# Designing a minibinder around a phenylalanine loop

A phenylalanine, sharing a loop with a proline and a tryptophan, is the most distinctive residue of this site on the target, a PRC-barrel domain-containing protein from Actinomycetota. The binder is an 82-residue minibinder. Every structure and outcome here comes from a model's prediction rather than from an experiment.

Target sequence: MELWNYRPDVYDRNQSLDLVGYHVQATDGKIGSIDEATYEVGESYVIIDTGPWIFGKKVMLPGSVITRIDPQERNVYVSRTKEEIKNAPEFDEGSFKEPDYRQRLGDYYGRFPQTF

Starting binder: SEEERRRRLRRIAVILIRRAIIVILRRLKKLEEEGGDEEERKKDKRTLNGKLKSLRDVLNNPENYDSDYLEDVIKNIIDFLQ

This is the structural model for those sequences.
């Protein structure tokens, strides 16, 4: 599965569903609300306002970590724990578009054990 | 009781939040007066404004913060003030 795409069985690109404002649930608790989302193939991610959890900070998650979207409750569920998200390369709203940030974030979230 | 614990933690949090807001506002004023790297100053301003927004949310929306959340808020503010 491509890291920087929403999963086709989770997000239907034909629906034009806007994820801004959705609450984000890690596997072990709420982490914040979506502040910004993108939808381009190969460049799909969300930026989450974490409020007091990571005090004064936002985080970026690649689209493929979203495993479920619930439009009725306005919830998005992700496949990572709060600790994993907190330990990711730090997001900065003024510099996140620089090429090395997405590379570092992709390396971090792309580390999956290969199991047969 | 859990409700008594929550009220106690909220009282502590409010005191710390008010102190932290004063510190944040002073630092924001200093950043406007200082020279130096403009991109670093912009990043620091964004972080401080994010902290300020978060603290104001705790004050304005007390029903959204249970005891465990308030403990996190208190810890984060103490760390900030050190």
């Amino acid at each position: 599965m491509e890291l920087w795409n929403y999963r086709p069985d989770v997000y239907d690109r034909n629906q034009s569903l806007d994820l801004v404002g959705y609450h984000v649930q890690a596997t072990d608790g709420k982490i914040g609300s979506i502040d910004e989302a993108t939808y381009e193939v190969g460049e799909s991610y969300v930026i989450i306002d974490t409020g007091p959890w990571i005090f004064g900070k936002k985080v970026m998650l690649p689209g493929s970590v979203i495993t479920r979207i619930d439009p009725q409750e306005r919830n998005v569920y992700v496949s990572r724990t709060k600790e994993e998200i907190k330990n990711a390369p730090e997001f900065d709203e003024g510099s996140f578009k620089e090429p090395d940030y997405r590379q570092r974030l992709g390396d971090y979230y792309g580390r999956f054990p290969q199991t047969f | 009781s859990e409700e008594e614990r929550r009220r106690r933690l909220r009282r502590i949090a409010v005191i710390l939040i008010r102190r932290a807001i004063i510190v944040i506002l002073r630092r924001l004023k200093k950043l406007e007066e200082e020279g130096g790297d403009e991109e670093e100053r912009k990043k620091d301003k964004r972080t401080l404004n994010g902290k300020l927004k978060s603290l104001r949310d705790v004050l304005n929306n007390p029903e959204n913060y249970d005891s465990d959340y308030l403990e996190d808020v208190i810890k984060n503010i103490i760390d900030f003030l050190q």

At the start, binder K51, S54 and L55 on helix 2 and N76 and F80 on helix 3 gather around that phenylalanine, target F55. Binder Y65 and V73 rest against target P52, while binder R46 and K53 form salt bridges with target D92 and D49 respectively. Each round mutates the running best and is judged against it.

## Helix 2 along the target loop

Round 1. True or false: the G50L variant binds the target less tightly than the starting design does.

Prediction: False; it binds more tightly, and G50L enters the running best. The helix 2 glycine only grazes target G56, whereas leucine lies against target G56, K57 and K58. Binder S54 loses its contact with target F55, but the added packing, perhaps with leucine's greater preference for helices, seems to outweigh that.

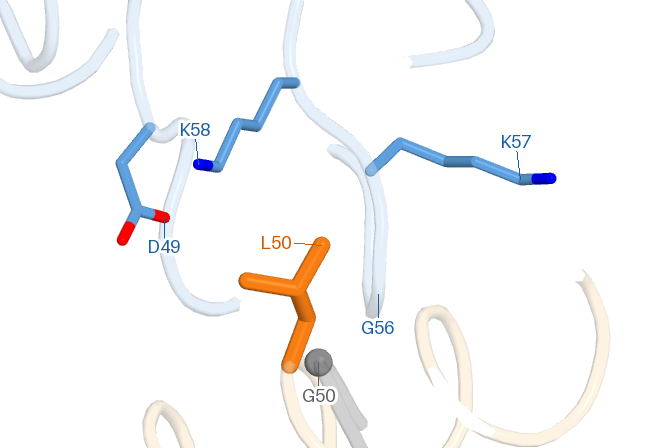
G50L, with the old side chain in gray, the new one in orange, and target D49, G56, K57 and K58 in blue. In every panel, a dashed line is a polar contact in that particular model; the text follows the consensus of the predictions, so the two can differ.

Round 2. Does S54I weaken the interaction between binder and target?

Prediction: Yes, it weakens the interaction, so serine stays. Binder S54 sits against target G51 and P52; with isoleucine, the binder cannot be placed reliably. Isoleucine may be too bulky so close to the loop's backbone.

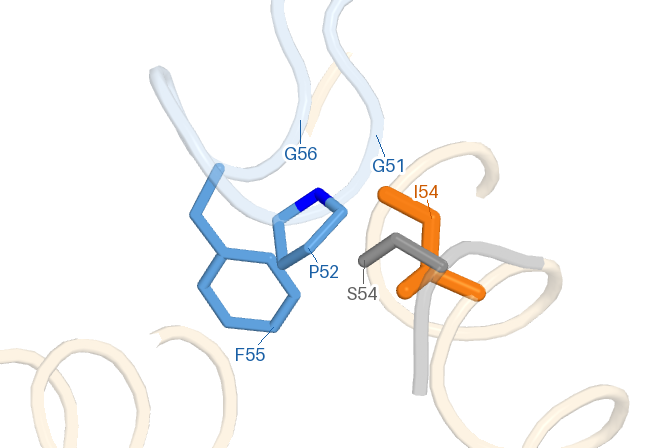
S54I beside target G51, P52, F55 and G56.

Round 3. How would you characterise the impact of K51Y on the bound state?

Prediction: The bound state is strongly destabilised, and the mutation is dropped. Binder K51 lies along target F55 and G56 and hydrogen-bonds to the F55 backbone. The tyrosine variant has no dependable bound arrangement, suggesting that a rigid ring cannot replace a slender, flexible chain with a charged tip.

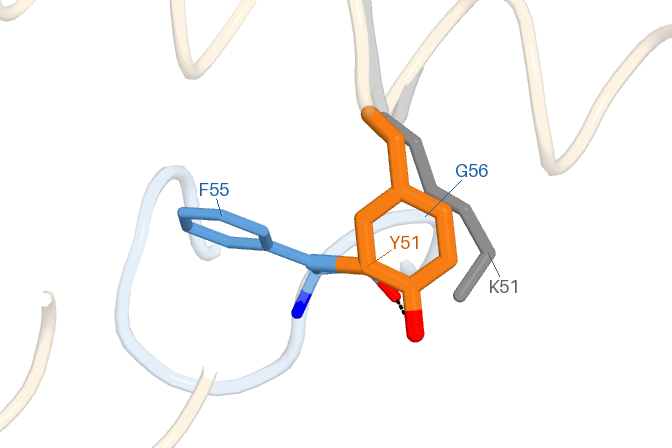
K51Y with target F55 and G56.

Round 4. Is the R46K variant a poorer binder than the running best?

Prediction: No, a roughly equivalent one, and arginine is retained. Binder R46 pairs with target D92, while lysine merely brushes target E93 and G94. Binder K51 also loses its backbone hydrogen bond to target F55. Neither interaction appears essential here.

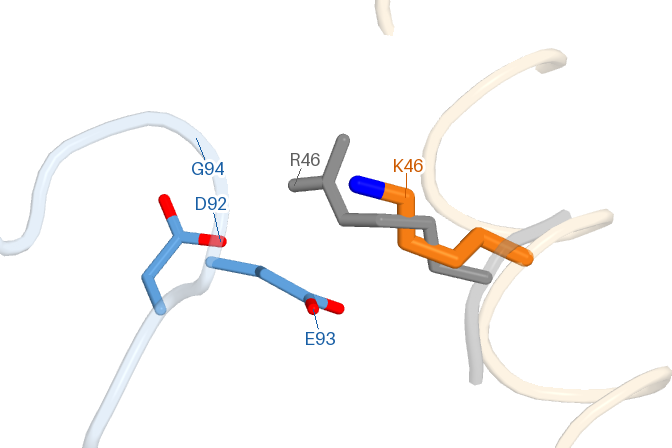
R46K near target D92, E93 and G94.

Round 5. What outcome would you predict for K53R on complex formation?

Prediction: Complex formation is essentially unaffected, so lysine stays. Arginine preserves the salt bridge to target D49, and binder S54 gains a hydrogen bond to the backbone of target G51. However, arginine also approaches the positively charged target K58, so gain and repulsion may cancel.

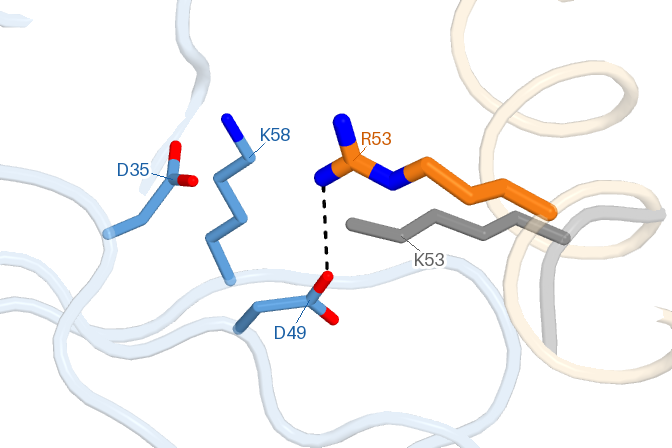
K53R among target D35, D49 and K58.

Round 6. Can you explain how K51L affects the binder's recognition of the target?

Prediction: Recognition suffers, and the running best stands. Lysine's contacts with target F55 and G56 give way to an uncertain placement of the binder. Leucine offers nonpolar surface but is shorter, branched and uncharged, so hydrophobicity alone seems insufficient here.

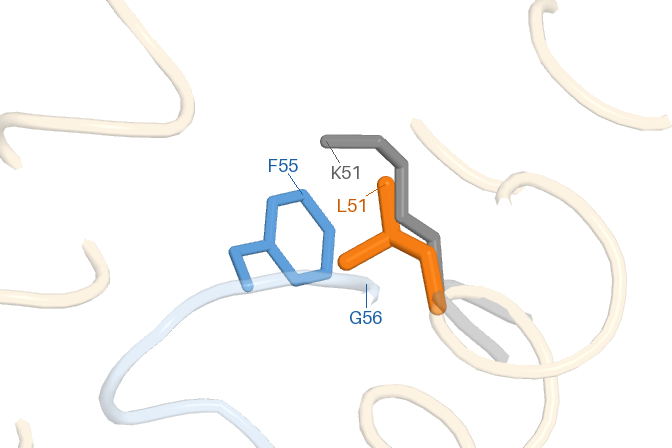
K51L, laid onto the earlier design's pose, with target F55 and G56.

Round 7. True or false: the L55F variant binds less tightly than the running best does.

Prediction: True, it binds far less tightly and is discarded. Binder L55 rests on target F55, but with phenylalanine in its place no convincing complex emerges. Aromatic rings can stack well, yet this spot probably lacks room for the larger side chain.

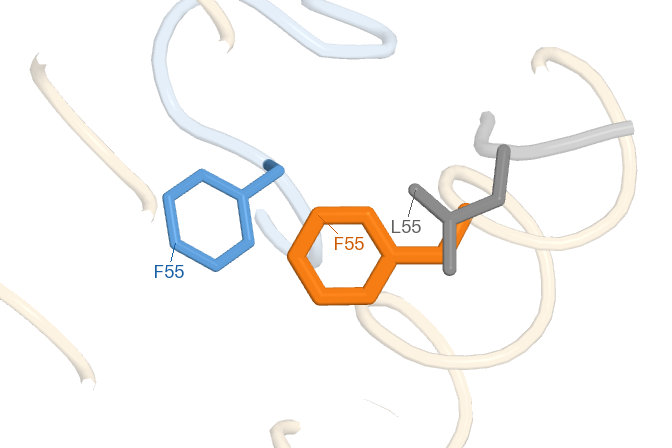
Binder mutation L55F beside target F55.

## Helix 3 and the pocket between the helices

Round 8. Does Y69E weaken the interaction with the target?

Prediction: No, the interaction tightens, and Y69E is carried forward. On helix 3, tyrosine leans on target K30 and P52; glutamate instead forms a salt bridge with K30. Elsewhere, binder K43 pairs with target E90, and binder K51 loses its hydrogen bond to the target F55 backbone. Matching the charge of target K30 is the likely benefit.

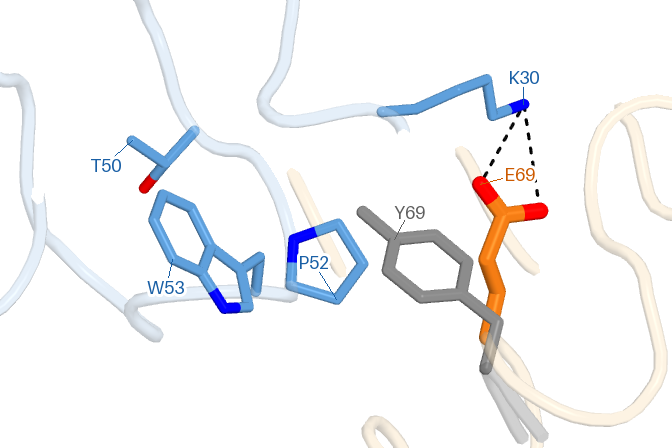
Y69E with target K30, T50, P52 and W53.

Round 9. What is the impact of F80R on the bound state?

Prediction: The bound state is destabilised, so phenylalanine remains. Binder F80, on helix 3, presses against target F55, whereas arginine finds no lasting partner. Binder S54 regains contact with target F55, but the bridge from binder K43 to target E90 disappears. A charged group probably suits this nonpolar patch poorly.

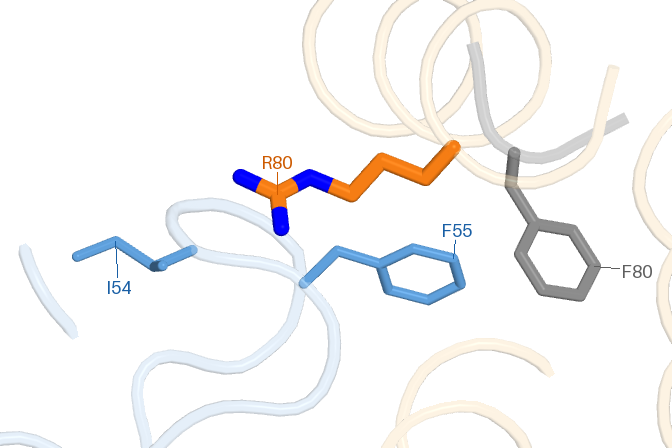
F80R near target I54 and F55.

Round 10. Is the S54V variant a poorer binder than the running best?

Prediction: No, it is a better binder and becomes the running best. On helix 2, valine keeps serine's contacts with target G51 and P52 and adds target F55. Binder D66 gains a salt bridge to target K30, and binder E69 and D72 settle against target P52, although binder N76 loses a hydrogen bond to the target W53 backbone. Valine may fill a space that isoleucine overfills, though isoleucine was tried on an earlier design.

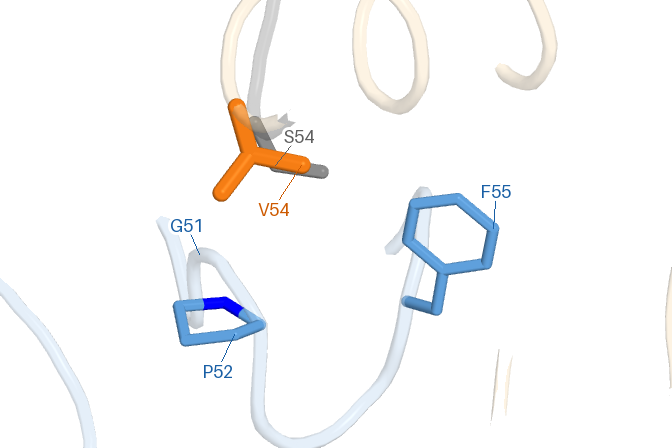
S54V with target G51, P52 and F55.

Round 11. What do you expect L55V to do to complex formation?

Prediction: It leaves complex formation about the same and is not adopted. Both leucine and valine touch target F55, and in the variant binder I77 reaches that ring too. The neighbouring helix may compensate for the smaller side chain.

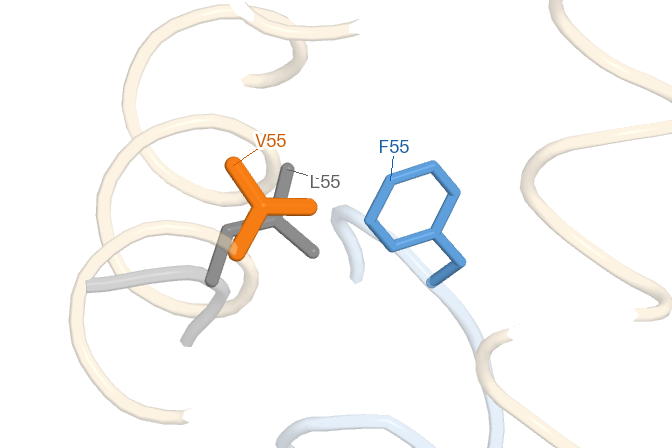
Binder mutation L55V next to target F55.

Round 12. How does N60A/I77V affect how well the binder recognises the target?

Prediction: Recognition improves, and both mutations are kept. Binder position 60, on helix 2, has no persistent target contact before or after. On helix 3, V77 meets target F55 where I77 did not, and binder N76 recovers its hydrogen bond to the target W53 backbone. A closer fit or alanine's helix preference could contribute, but neither mutation is tested alone.

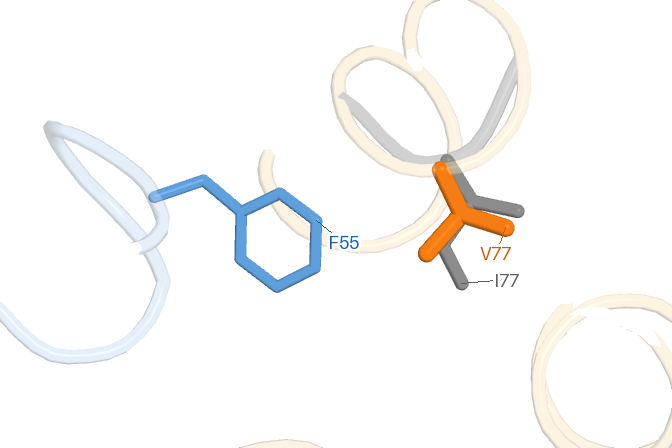
I77V with target F55.

Round 13. True or false: the E69Y variant binds less tightly than the running best does.

Prediction: True, much less tightly, so glutamate stays. Restoring tyrosine keeps contact with target P52 but removes this position's salt bridge to target K30, and binder D72 loses touch with target W53. Together with round 8, this supports a preference for negative charge at binder position 69.

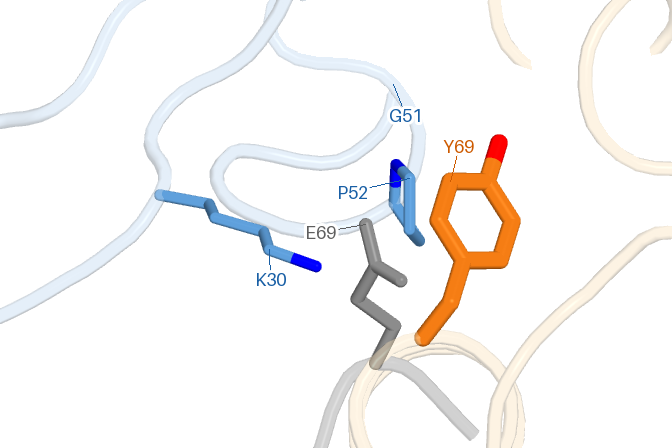
E69Y beside target K30, G51 and P52.

## Both flanks of the target loop

Round 14. Does L50V/L55K weaken the interaction with the target?

Prediction: Yes, it weakens it greatly, and both leucines remain. Binder L50 covers target G56, K57 and K58, and binder L55 meets target F55; the double variant has no trustworthy docking position. Valine may fall short, or lysine may bring charge into a nonpolar pocket, but their effects cannot be separated.

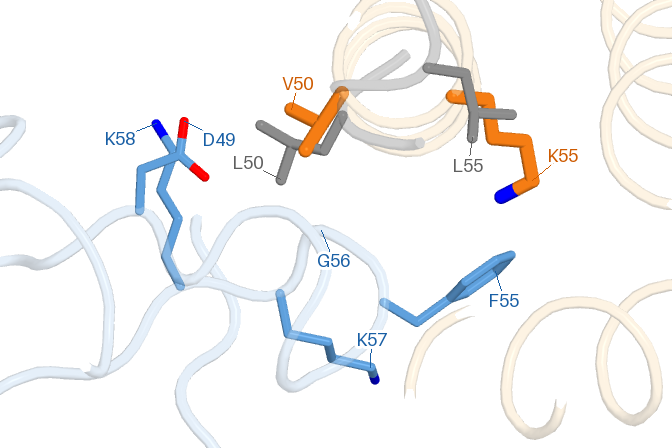
L50V/L55K with target D49, F55, G56, K57 and K58.

Round 15. How would you describe the impact of R46L/D72E on the bound state?

Prediction: The bound state is severely destabilised, and neither mutation is kept. Leucine gives up the salt bridge to target D92 and only skims target E93. Binder D72 contacts target P52 and W53, whereas glutamate keeps W53 and pairs with target K82. Binder K43, N76 and V77 also lose their links to target D92, W53 and F55 respectively. These scattered losses suggest a shifted interface, which either mutation could cause.

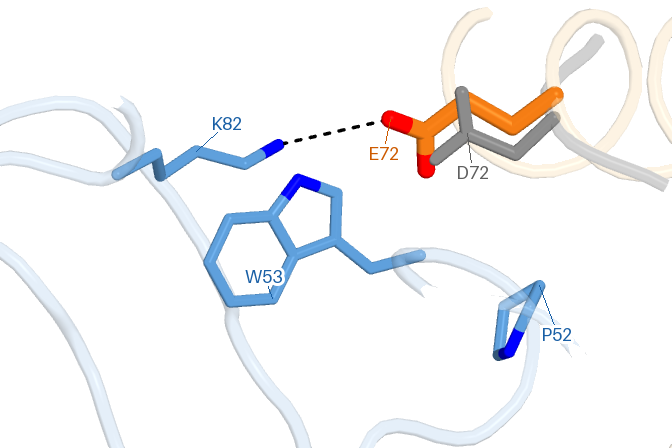
D72E near target P52, W53 and K82.

Round 16. Is the K51W/D72F variant a poorer binder than the running best?

Prediction: Yes, a far poorer one, and it is set aside. Binder K51 lies against target F55 and G56, and binder D72 against target P52 and W53. With both made aromatic, the binding geometry is unresolved. Crowding at position 51 would agree with round 3, though D72F may also contribute.

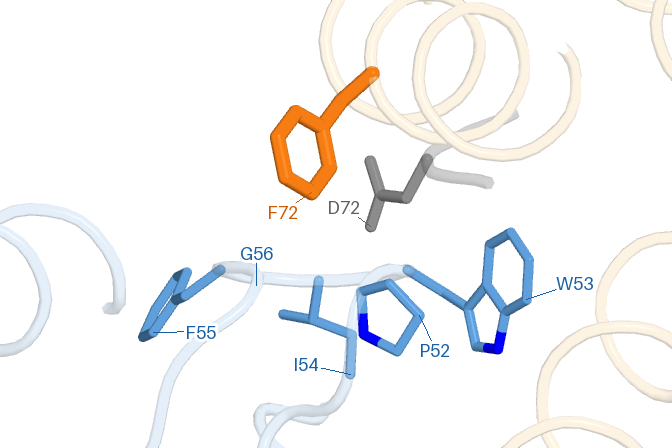
D72F with target P52, W53, I54, F55 and G56.

Round 17. What outcome would you predict for F80L on complex formation?

Prediction: Complex formation is little changed, so phenylalanine stays. Leucine makes only glancing contact with target F55, where phenylalanine packs against it. Binder V77 also leaves that ring, and binder N76 loses its hydrogen bond to target W53. The contacts do not explain why these losses cost so little.

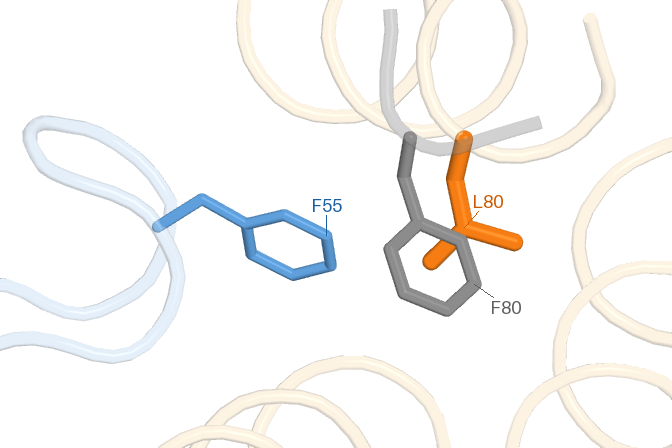
F80L beside target F55.

Round 18. Can you work out the effect of K51E on recognition of the target?

Prediction: Recognition suffers, and lysine is retained. Glutamate still touches target F55 but no longer G56. Binder T47 also loses target G56, and binder L50 loses target K57 and K58. The shorter, oppositely charged side chain may change how helix 2 sits on the loop.

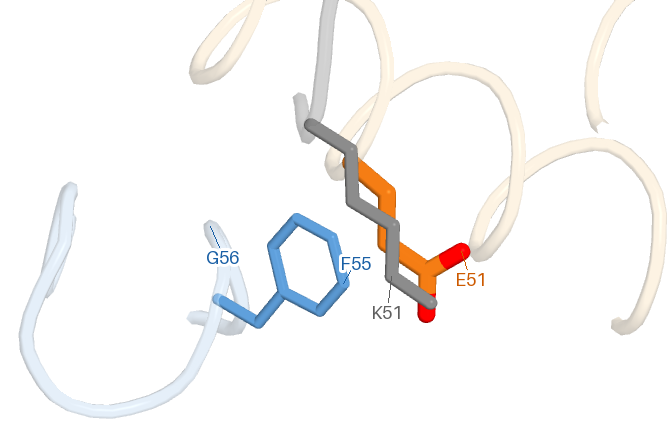
K51E with target F55 and G56.

## The whole interface

The overall best design comes from round 12 and carries G50L/S54V/N60A/Y69E/I77V. It is predicted to bind far better than the starting design, and its interface is modelled with confidence.

Final binder: SEEERRRRLRRIAVILIRRAIIVILRRLKKLEEEGGDEEERKKDKRTLNLKLKVLRDVLANPENYDSDELEDVIKNVIDFLQ

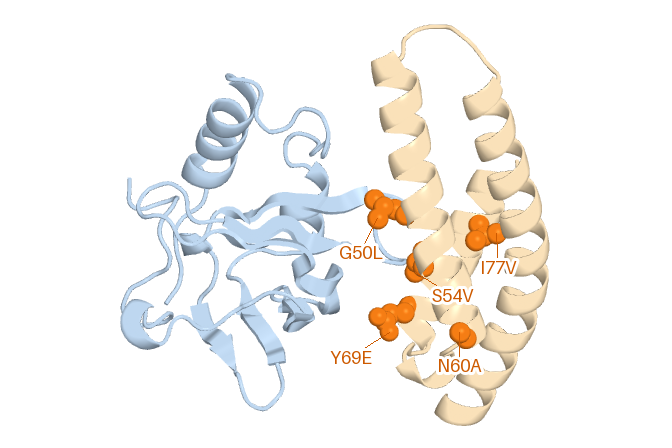
The final complex, with the target in pale blue, the binder in pale orange and side chains that differ from the start as orange spheres.

## What this target wants from a binder

The predictions favour a closely fitted, largely nonpolar cradle for target P52 and F55. On the binder, that means leucine at 50, compact valine at 54, leucine or valine at 55, and phenylalanine or leucine at 80. Binder Y65, D72 and V73 surround target P52, while binder N76 hydrogen-bonds to the loop's backbone. Binder V77 joins the cradle, although its benefit is seen only together with A60.

Around that core, the predictions favour glutamate at binder position 69, facing target K30, and lysine at binder position 51 over every replacement tried. Lysine and arginine serve about equally at binder positions 46 and 53, near target D92 and D49.

They disfavour extra bulk against the loop, particularly aromatic rings at binder positions 51 and 55 and isoleucine at 54. They also argue against tyrosine at 69 and against arginine at 80, where a charge replaces nonpolar contact with target F55.